Researcher: A tryptophan on a helix stands out at this site on the target, a DUF1735 domain-containing protein from Alistipes. The binder is a nanobody, numbered sequentially.

Target: MKKILRLFLVGSLLLVSCQDDEEMKYASVYFPLATWADGNGIFQTKFDFSRDTTYIVGAYCSGSIMPEHDIRVTMGLATDSLASAKQVSAAIQAYELLPESAYTVEPATLECTIRRGTERGDLLVTFHTSRLDADKKYILPLRIQSVSEYGIAPRYNTLFFGITKR

Starting nanobody: EVQLVESGGGLVQAGGSLGLSCSASGLTVSSSLNGWYRQAPGKQREFVARIFPKGLTFYADTVKGRFTISRDNAKNTVYLQMNSLKPEDTAVYYCSSDDRRQRTYWGQGTLVTVSS

This is the structural model for those sequences.
Amino acid sequence: MKKILRLFLVGSLLLVSCQDDEEMKYASVYFPLATWADGNGIFQTKFDFSRDTTYIVGAYCSGSIMPEHDIRVTMGLATDSLASAKQVSAAIQAYELLPESAYTVEPATLECTIRRGTERGDLLVTFHTSRLDADKKYILPLRIQSVSEYGIAPRYNTLFFGITKR
Amino acid sequence: EVQLVESGGGLVQAGGSLGLSCSASGLTVSSSLNGWYRQAPGKQREFVARIFPKGLTFYADTVKGRFTISRDNAKNTVYLQMNSLKPEDTAVYYCSSDDRRQRTYWGQGTLVTVSS
């Protein structure tokens, strides 16, 4: 059955299907961390700014099957999405874009592989917070930019990774 | 230490129902990404159902409409209600939990056998 794009106006509960009949019936790629975002869409963390912190940022492929091939996932910076969100959200306006000097990504290409028969490929992001202003809050905005197979999920494809002092 | 313990597996006739439980300790299911997977002999593990921290659910096409994932926060337990069971549902069923640091924990599995 094709998904109907009508607004969810039923009085009980919204339909929660991430699958499109044609595009997503097998698998789609998203950020699991985005499912923990707060009501403002920010994945909140608190770090000791005097130390580096390494965090796993995973790309997950979920759906009705396990991947039948390796999936190359390319992530990108979602600075445009952050700028747009700041125009409509006072909560997001309170955050600064995390400077590129304040993190490193492994691999630096922002690519990861979800191996055939598995569900997740990982990027390691190391945050270098010692030179940041500890009285400010920061966002690293990431997106799933492209996938070599299957599709990008319609939800949780963007991650606003929030960094605040502990 | 995180532990996940499945229970409720057994032998059931086709068309029947069975409820599985996954009791968690060392983590909080209401703030975790929880799932059920299954593996039949000689086959790859396959996804069955997932419940997100905010309560959204997803199901494999092969079980949609027959299986329901849920959780009870007070008991720190994730459930899988399986209705209209078929012989092809025979498998060892595993629960999983992902925490906020994306560490994945697995239970030891519970066997479900569906006879004709």

Modeller: That is the target's Trp36, which all three binder CDR loops reach. Every structure and binding effect here is computed rather than measured.

Researcher: Take serine 32 to asparagine with phenylalanine 52 to leucine. In the binder, Ser32 grazes Trp36, and Phe52 rests against the target's Tyr30, Thr35 and Tyr156. Will this variant engage the target more strongly?

Modeller: No, about as strongly, by prediction, so the start remains the working design. Asn32 still grazes Trp36, and Leu52 keeps Thr35 and Tyr156 but loses Tyr30. A smaller hydrophobic side chain seems tolerable.

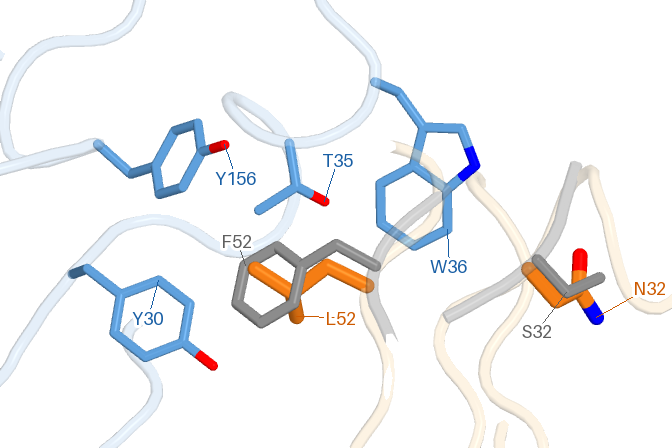
Phenylalanine 52 to leucine and serine 32 to asparagine, old side chains gray and new orange, with target Tyr30, Thr35, Trp36 and Tyr156 in blue. In every panel, a dashed line is a polar contact in that particular model; the description keeps to bonds found in a majority of the models.

Researcher: CDR3's Thr104 hydrogen-bonds to the target's Arg120. Is threonine 104 to aspartate better, worse or the same?

Modeller: Predicted worse, so Thr104 stays. Despite its complementary charge, aspartate finds no lasting partner, and the lost hydrogen bond probably explains the drop.

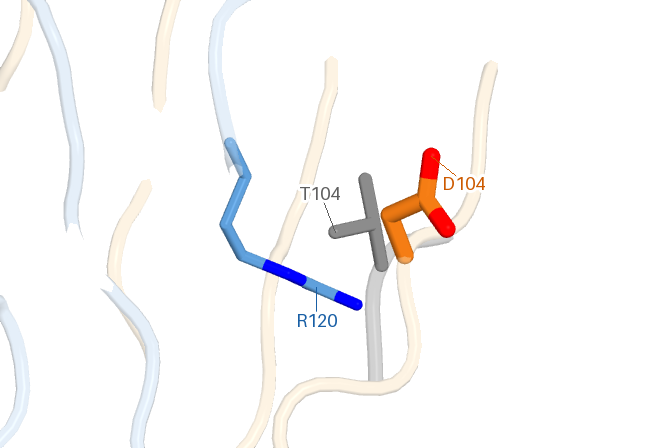
Threonine 104 to aspartate, with target Arg120.

Researcher: Do phenylalanine 52 to asparagine and leucine 56 to phenylalanine make a weaker binder? Phe52 has its Tyr30 patch, while CDR2's Leu56 brushes the target's Arg155 and Tyr156.

Modeller: Not weaker, just equivalent in the prediction, and neither is kept. Asn52 loses that patch, but Phe56 lies against Arg155 and the binder's Lys54 reaches Thr35, which may compensate.

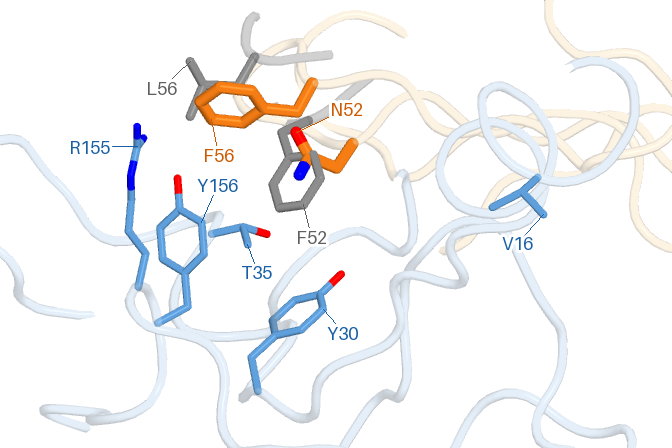
Leucine 56 to phenylalanine and phenylalanine 52 to asparagine, with target Tyr30, Thr35, Arg155 and Tyr156.

Researcher: CDR2's Arg50 leans on the target's Tyr60 and hydrogen-bonds to its Ser62, while the binder's Thr57 has no regular partner. Will arginine 50 to tyrosine with threonine 57 to leucine strengthen binding?

Modeller: No, predicted binding is far weaker, and both are dropped. No reliable pose emerges, so contacts cannot explain it, though losing arginine's reach and charge is a plausible cause.

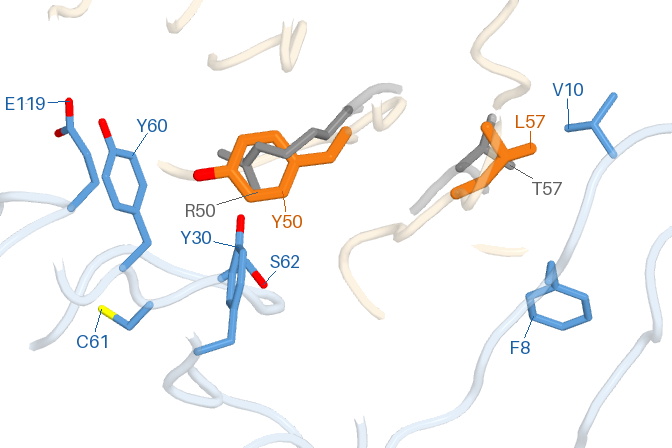
Arginine 50 to tyrosine and threonine 57 to leucine, with target Tyr30, Tyr60, Ser62 and Glu119.

Researcher: How does arginine 50 to isoleucine with aspartate 99 to glutamate compare? Arg50 has those same partners, and CDR3's Asp99 skims Trp36.

Modeller: Far worse in the prediction, again without a trustworthy pose, so the start stands. Both variants remove Arg50, which points to it, although neither isolates it.

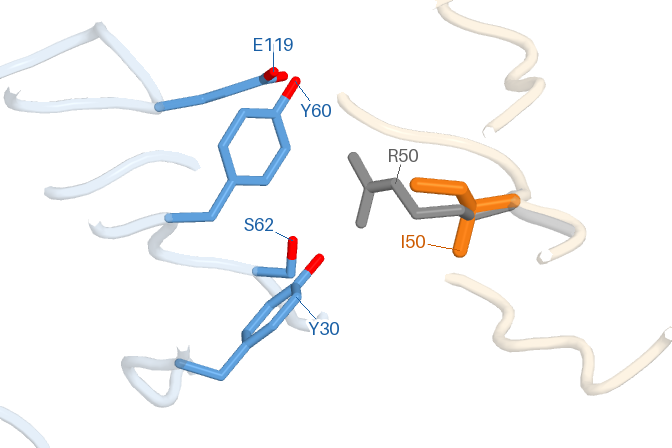
Arginine 50 to isoleucine, laid onto the earlier design's pose, with target Tyr30, Tyr60, Ser62 and Glu119.

Researcher: Do leucine 33 to isoleucine, phenylalanine 52 to tryptophan and aspartate 98 to leucine weaken it? The binder's Leu33 touches Trp36, Phe52 covers its patch, and Asp98 hydrogen-bonds to the target's Tyr60.

Modeller: Not weaker; predicted stronger, in fact, and this becomes the working design. The pose shifts. Ile33 meets the target's Pro32 and Trp36, Leu98 meets Pro32 and Tyr60, and Trp52 hydrogen-bonds to Tyr30 while lying against it and Thr35. Better nonpolar cover of these rings probably helps, but no single substitution can take the credit.

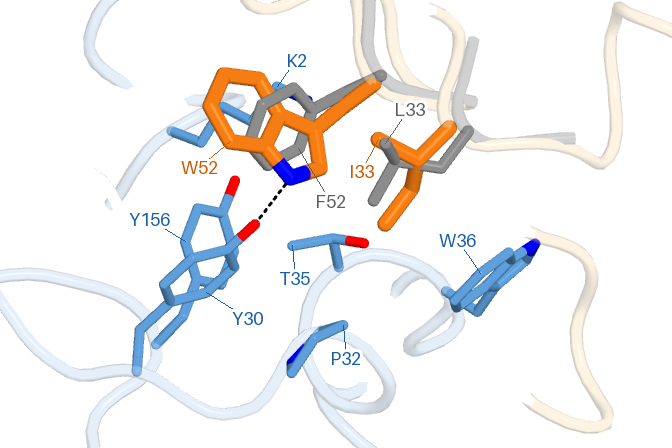
Phenylalanine 52 to tryptophan and leucine 33 to isoleucine, with target Tyr30, Pro32, Thr35 and Trp36.

Researcher: CDR3's Arg100 lies against the target's Trp36 and Phe43, with hydrogen bonds to the Gln44 backbone and, from its own backbone, to Tyr55. Will arginine 100 to proline tighten binding?

Modeller: No, modelled binding is weaker, so Arg100 stays. Proline keeps only Trp36, presumably because it is short and has no backbone NH to donate.

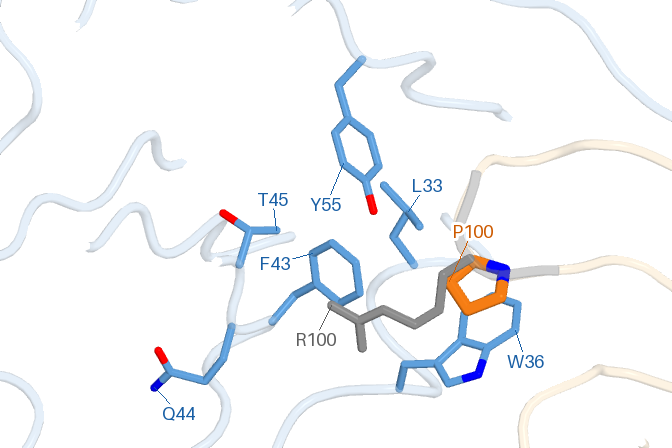
Arginine 100 to proline, with target Trp36, Phe43, Gln44 and Tyr55.

Researcher: What about lysine 54 to tryptophan, tyrosine 59 to leucine and arginine 101 to methionine? Lys54 hydrogen-bonds to the target's Ala37 backbone, Tyr59 has no steady contact, and Arg101 bonds to the target's Thr54 backbone and touches Tyr55.

Modeller: Predicted far worse, and none is kept. Trp54 settles against Thr35 and Tyr156, Met101 retains only Tyr55, and Leu59 stays unengaged. The binder's Trp52 also stops packing against Tyr30. The new contact apparently cannot repay the lost hydrogen bonds.

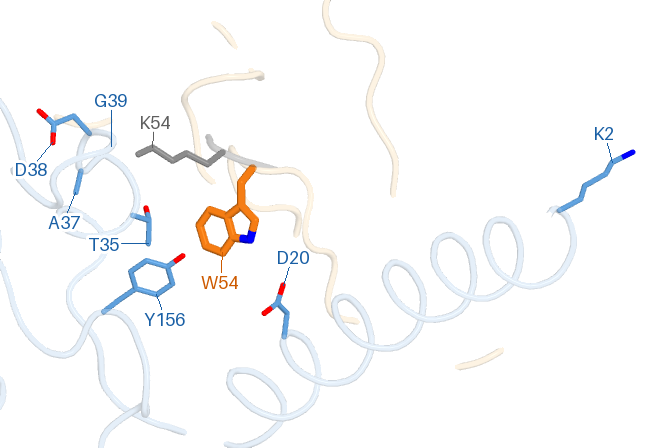
Lysine 54 to tryptophan, with target Thr35, Ala37 and Tyr156.

Researcher: CDR2's Gly55 makes no lasting target contact. Does glycine 55 to alanine weaken binding?

Modeller: The prediction is about level, and glycine stays. The added methyl finds no partner either.

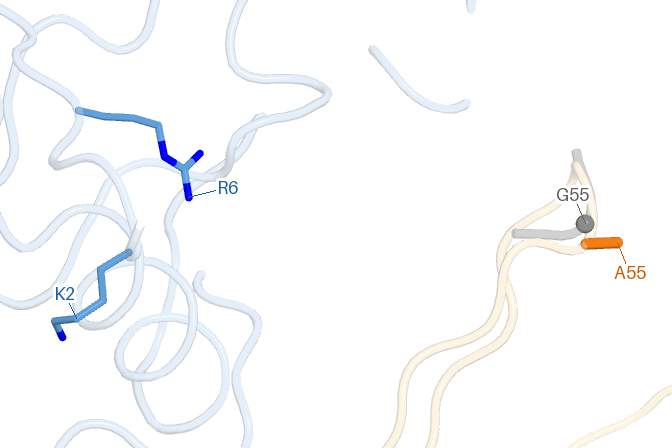
Glycine 55 to alanine, with target Lys2 and Arg6.

Researcher: Will lysine 54 to tryptophan alone, at the position that bonds to Ala37, engage more strongly?

Modeller: No, less strongly by prediction, so Lys54 remains. Tryptophan again trades the backbone bond for Thr35 and Tyr156, suggesting this loop prefers a flexible donor. The drop is smaller than with the triple substitution, so its companions probably added harm.

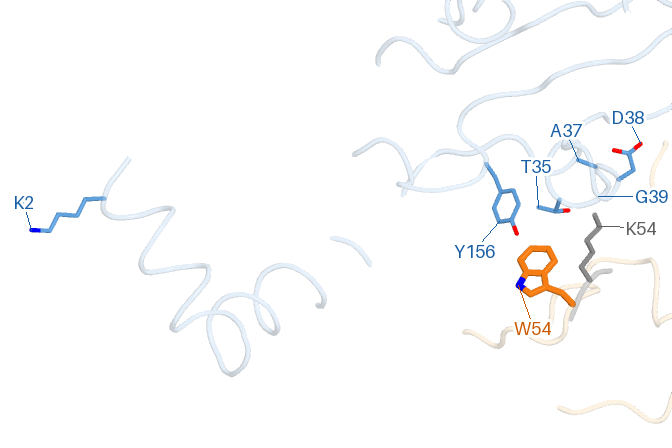
Lysine 54 to tryptophan, with target Thr35, Ala37, Asp38 and Tyr156.

Researcher: How do serine 32 to glycine, arginine 50 to lysine and arginine 101 to histidine fare? Ser32 grazes Trp36, Arg50 now forms a salt bridge with the target's Glu119, and Arg101 holds Thr54 and Tyr55.

Modeller: Worse, as modelled, so the working design is unchanged. Gly32 and Lys50 preserve those contacts, while His101 keeps only Tyr55. The lost Thr54 bond is a possible cause, but it isn't isolated.

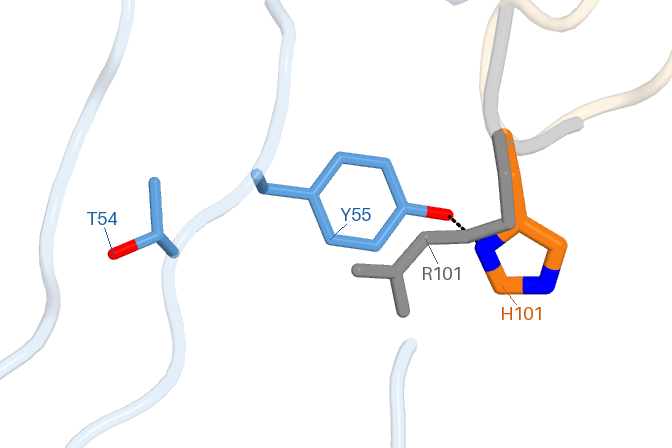
Arginine 101 to histidine, with target Thr54 and Tyr55.

Researcher: Do serine 31 to alanine, isoleucine 33 to leucine and leucine 98 to histidine weaken it? CDR1's Ser31 bonds through its backbone to Trp36, Ile33 touches Pro32 and Trp36, and Leu98 touches Pro32 and Tyr60.

Modeller: Yes, a far weaker predicted binder, and it is set aside. Ala31 keeps the bond, but the binder's Leu33 only brushes the helix. His98 touches Trp36 and hydrogen-bonds to Tyr60, yet leaves Pro32, and Thr104 loses Arg120. Looser nonpolar packing may be responsible.

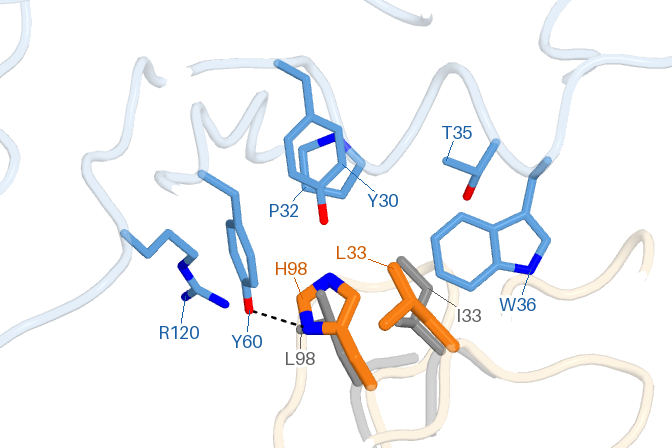
Leucine 98 to histidine and isoleucine 33 to leucine, with target Pro32, Trp36, Tyr60 and Arg120.

Researcher: CDR3's Gln102 touches the target's Leu33 and Ile56, and its backbone bonds to Arg120. Will glutamine 102 to leucine strengthen binding?

Modeller: Yes, binding is predicted stronger, giving a new working design. Leu102 keeps those contacts and adds the target's Pro32, Val57 and Tyr60, although Leu98 loses Pro32. This hydrophobic pocket between helix and strand probably suits leucine better than a polar amide.

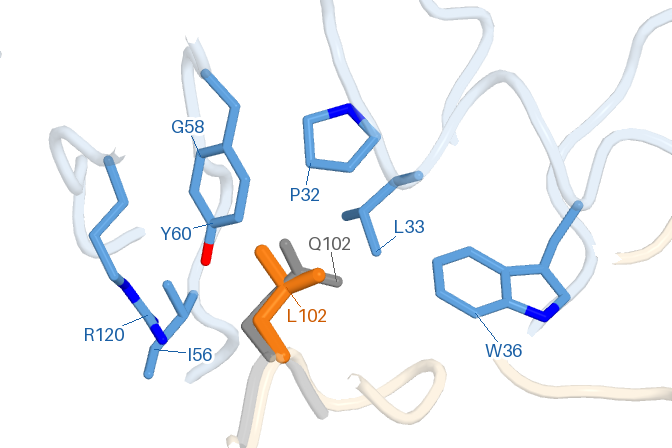
Glutamine 102 to leucine, with target Pro32, Leu33, Ile56, Tyr60 and Arg120.

Researcher: Are serine 31 to aspartate, arginine 100 to histidine and leucine 102 to alanine better or worse? Ser31 bonds to Trp36, Arg100 spans Trp36, Phe43, Gln44 and Tyr55, and Leu102 fills that pocket.

Modeller: Far worse by prediction, so none carries forward. Asp31 keeps its bond, and His100 retains every partner except Gln44. Ala102 holds only Ile56 and the Arg120 bond, making the emptied pocket the likeliest cause.

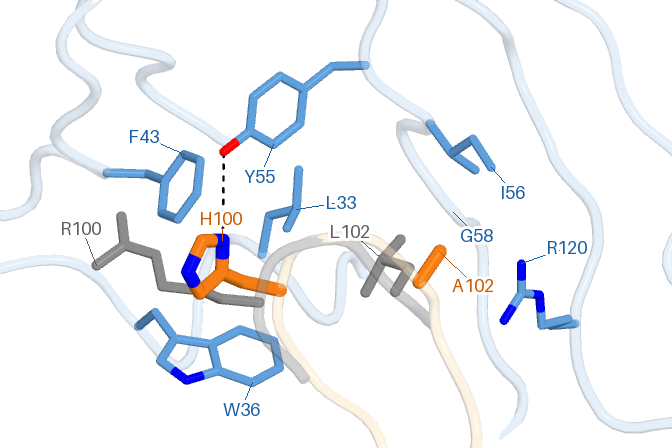
Leucine 102 to alanine and arginine 100 to histidine, with target Leu33, Trp36, Phe43, Ile56 and Arg120.

Researcher: Do phenylalanine 58 to isoleucine and arginine 100 to proline weaken it? CDR2's Phe58 lies along the target's Ser62, Gly63 and Ser64, and Arg100 has the same partners as before.

Modeller: Not weaker; the prediction is stronger, and both are kept. Pro100 again touches only Trp36. Ile58 moves to the target's Met24 and Tyr26, while the binder's framework gains contacts: Tyr37 with Met66, and Phe47 with Tyr26 and Gly63. Since proline alone hurt earlier, Ile58 may drive the gain, but it is never tested alone, and Leu102 has arrived since.

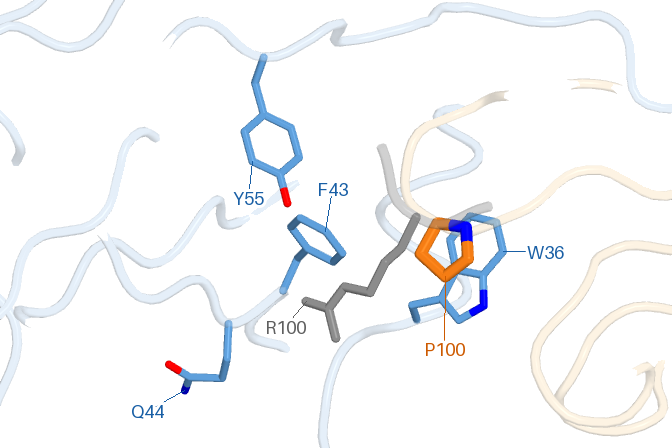
Arginine 100 to proline, with target Trp36, Phe43, Gln44 and Tyr55.

Researcher: Which design is best overall?

Modeller: That one, predicted far better than the start, with a confidently modelled interface.

Final nanobody: EVQLVESGGGLVQAGGSLGLSCSASGLTVSSSINGWYRQAPGKQREFVARIWPKGLTIYADTVKGRFTISRDNAKNTVYLQMNSLKPEDTAVYYCSSLDPRLRTYWGQGTLVTVSS

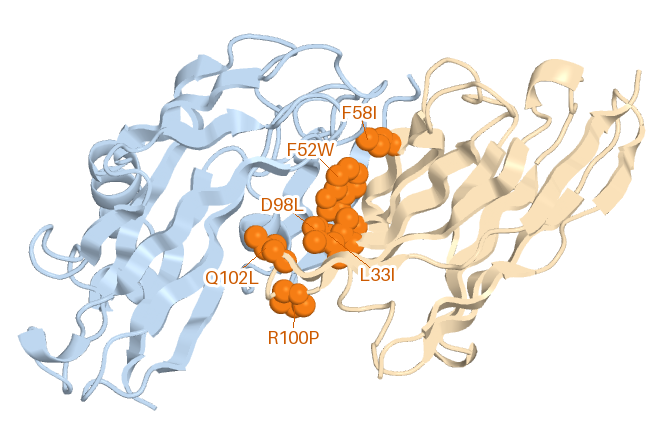
The final complex, target pale blue and binder pale orange, with side chains that differ from the start as orange spheres.

Researcher: What does this target want from a binder?

Modeller: The predictions favor aliphatic side chains at binder positions 33, 98 and 102, covering the target's Pro32, Trp36 and Tyr60, with the clearest evidence for Leu102. Trp52 against Tyr30 and Ile58 against Met24 and Tyr26 extend that surface, though each arrives with other substitutions.

Around it, they favor keeping the binder's polar links: Arg50 and Tyr37 to Glu119, Lys54 to Ala37, Thr104 to Arg120, and the Ser31 backbone to Trp36. Arg101 against Tyr55 also seems worth retaining.

They disfavor tryptophan at 54, aspartate at 104 and, less certainly, an uncharged residue at 50, histidine at 98 or alanine at 102. Proline at 100 fares well only alongside Ile58 and Leu102.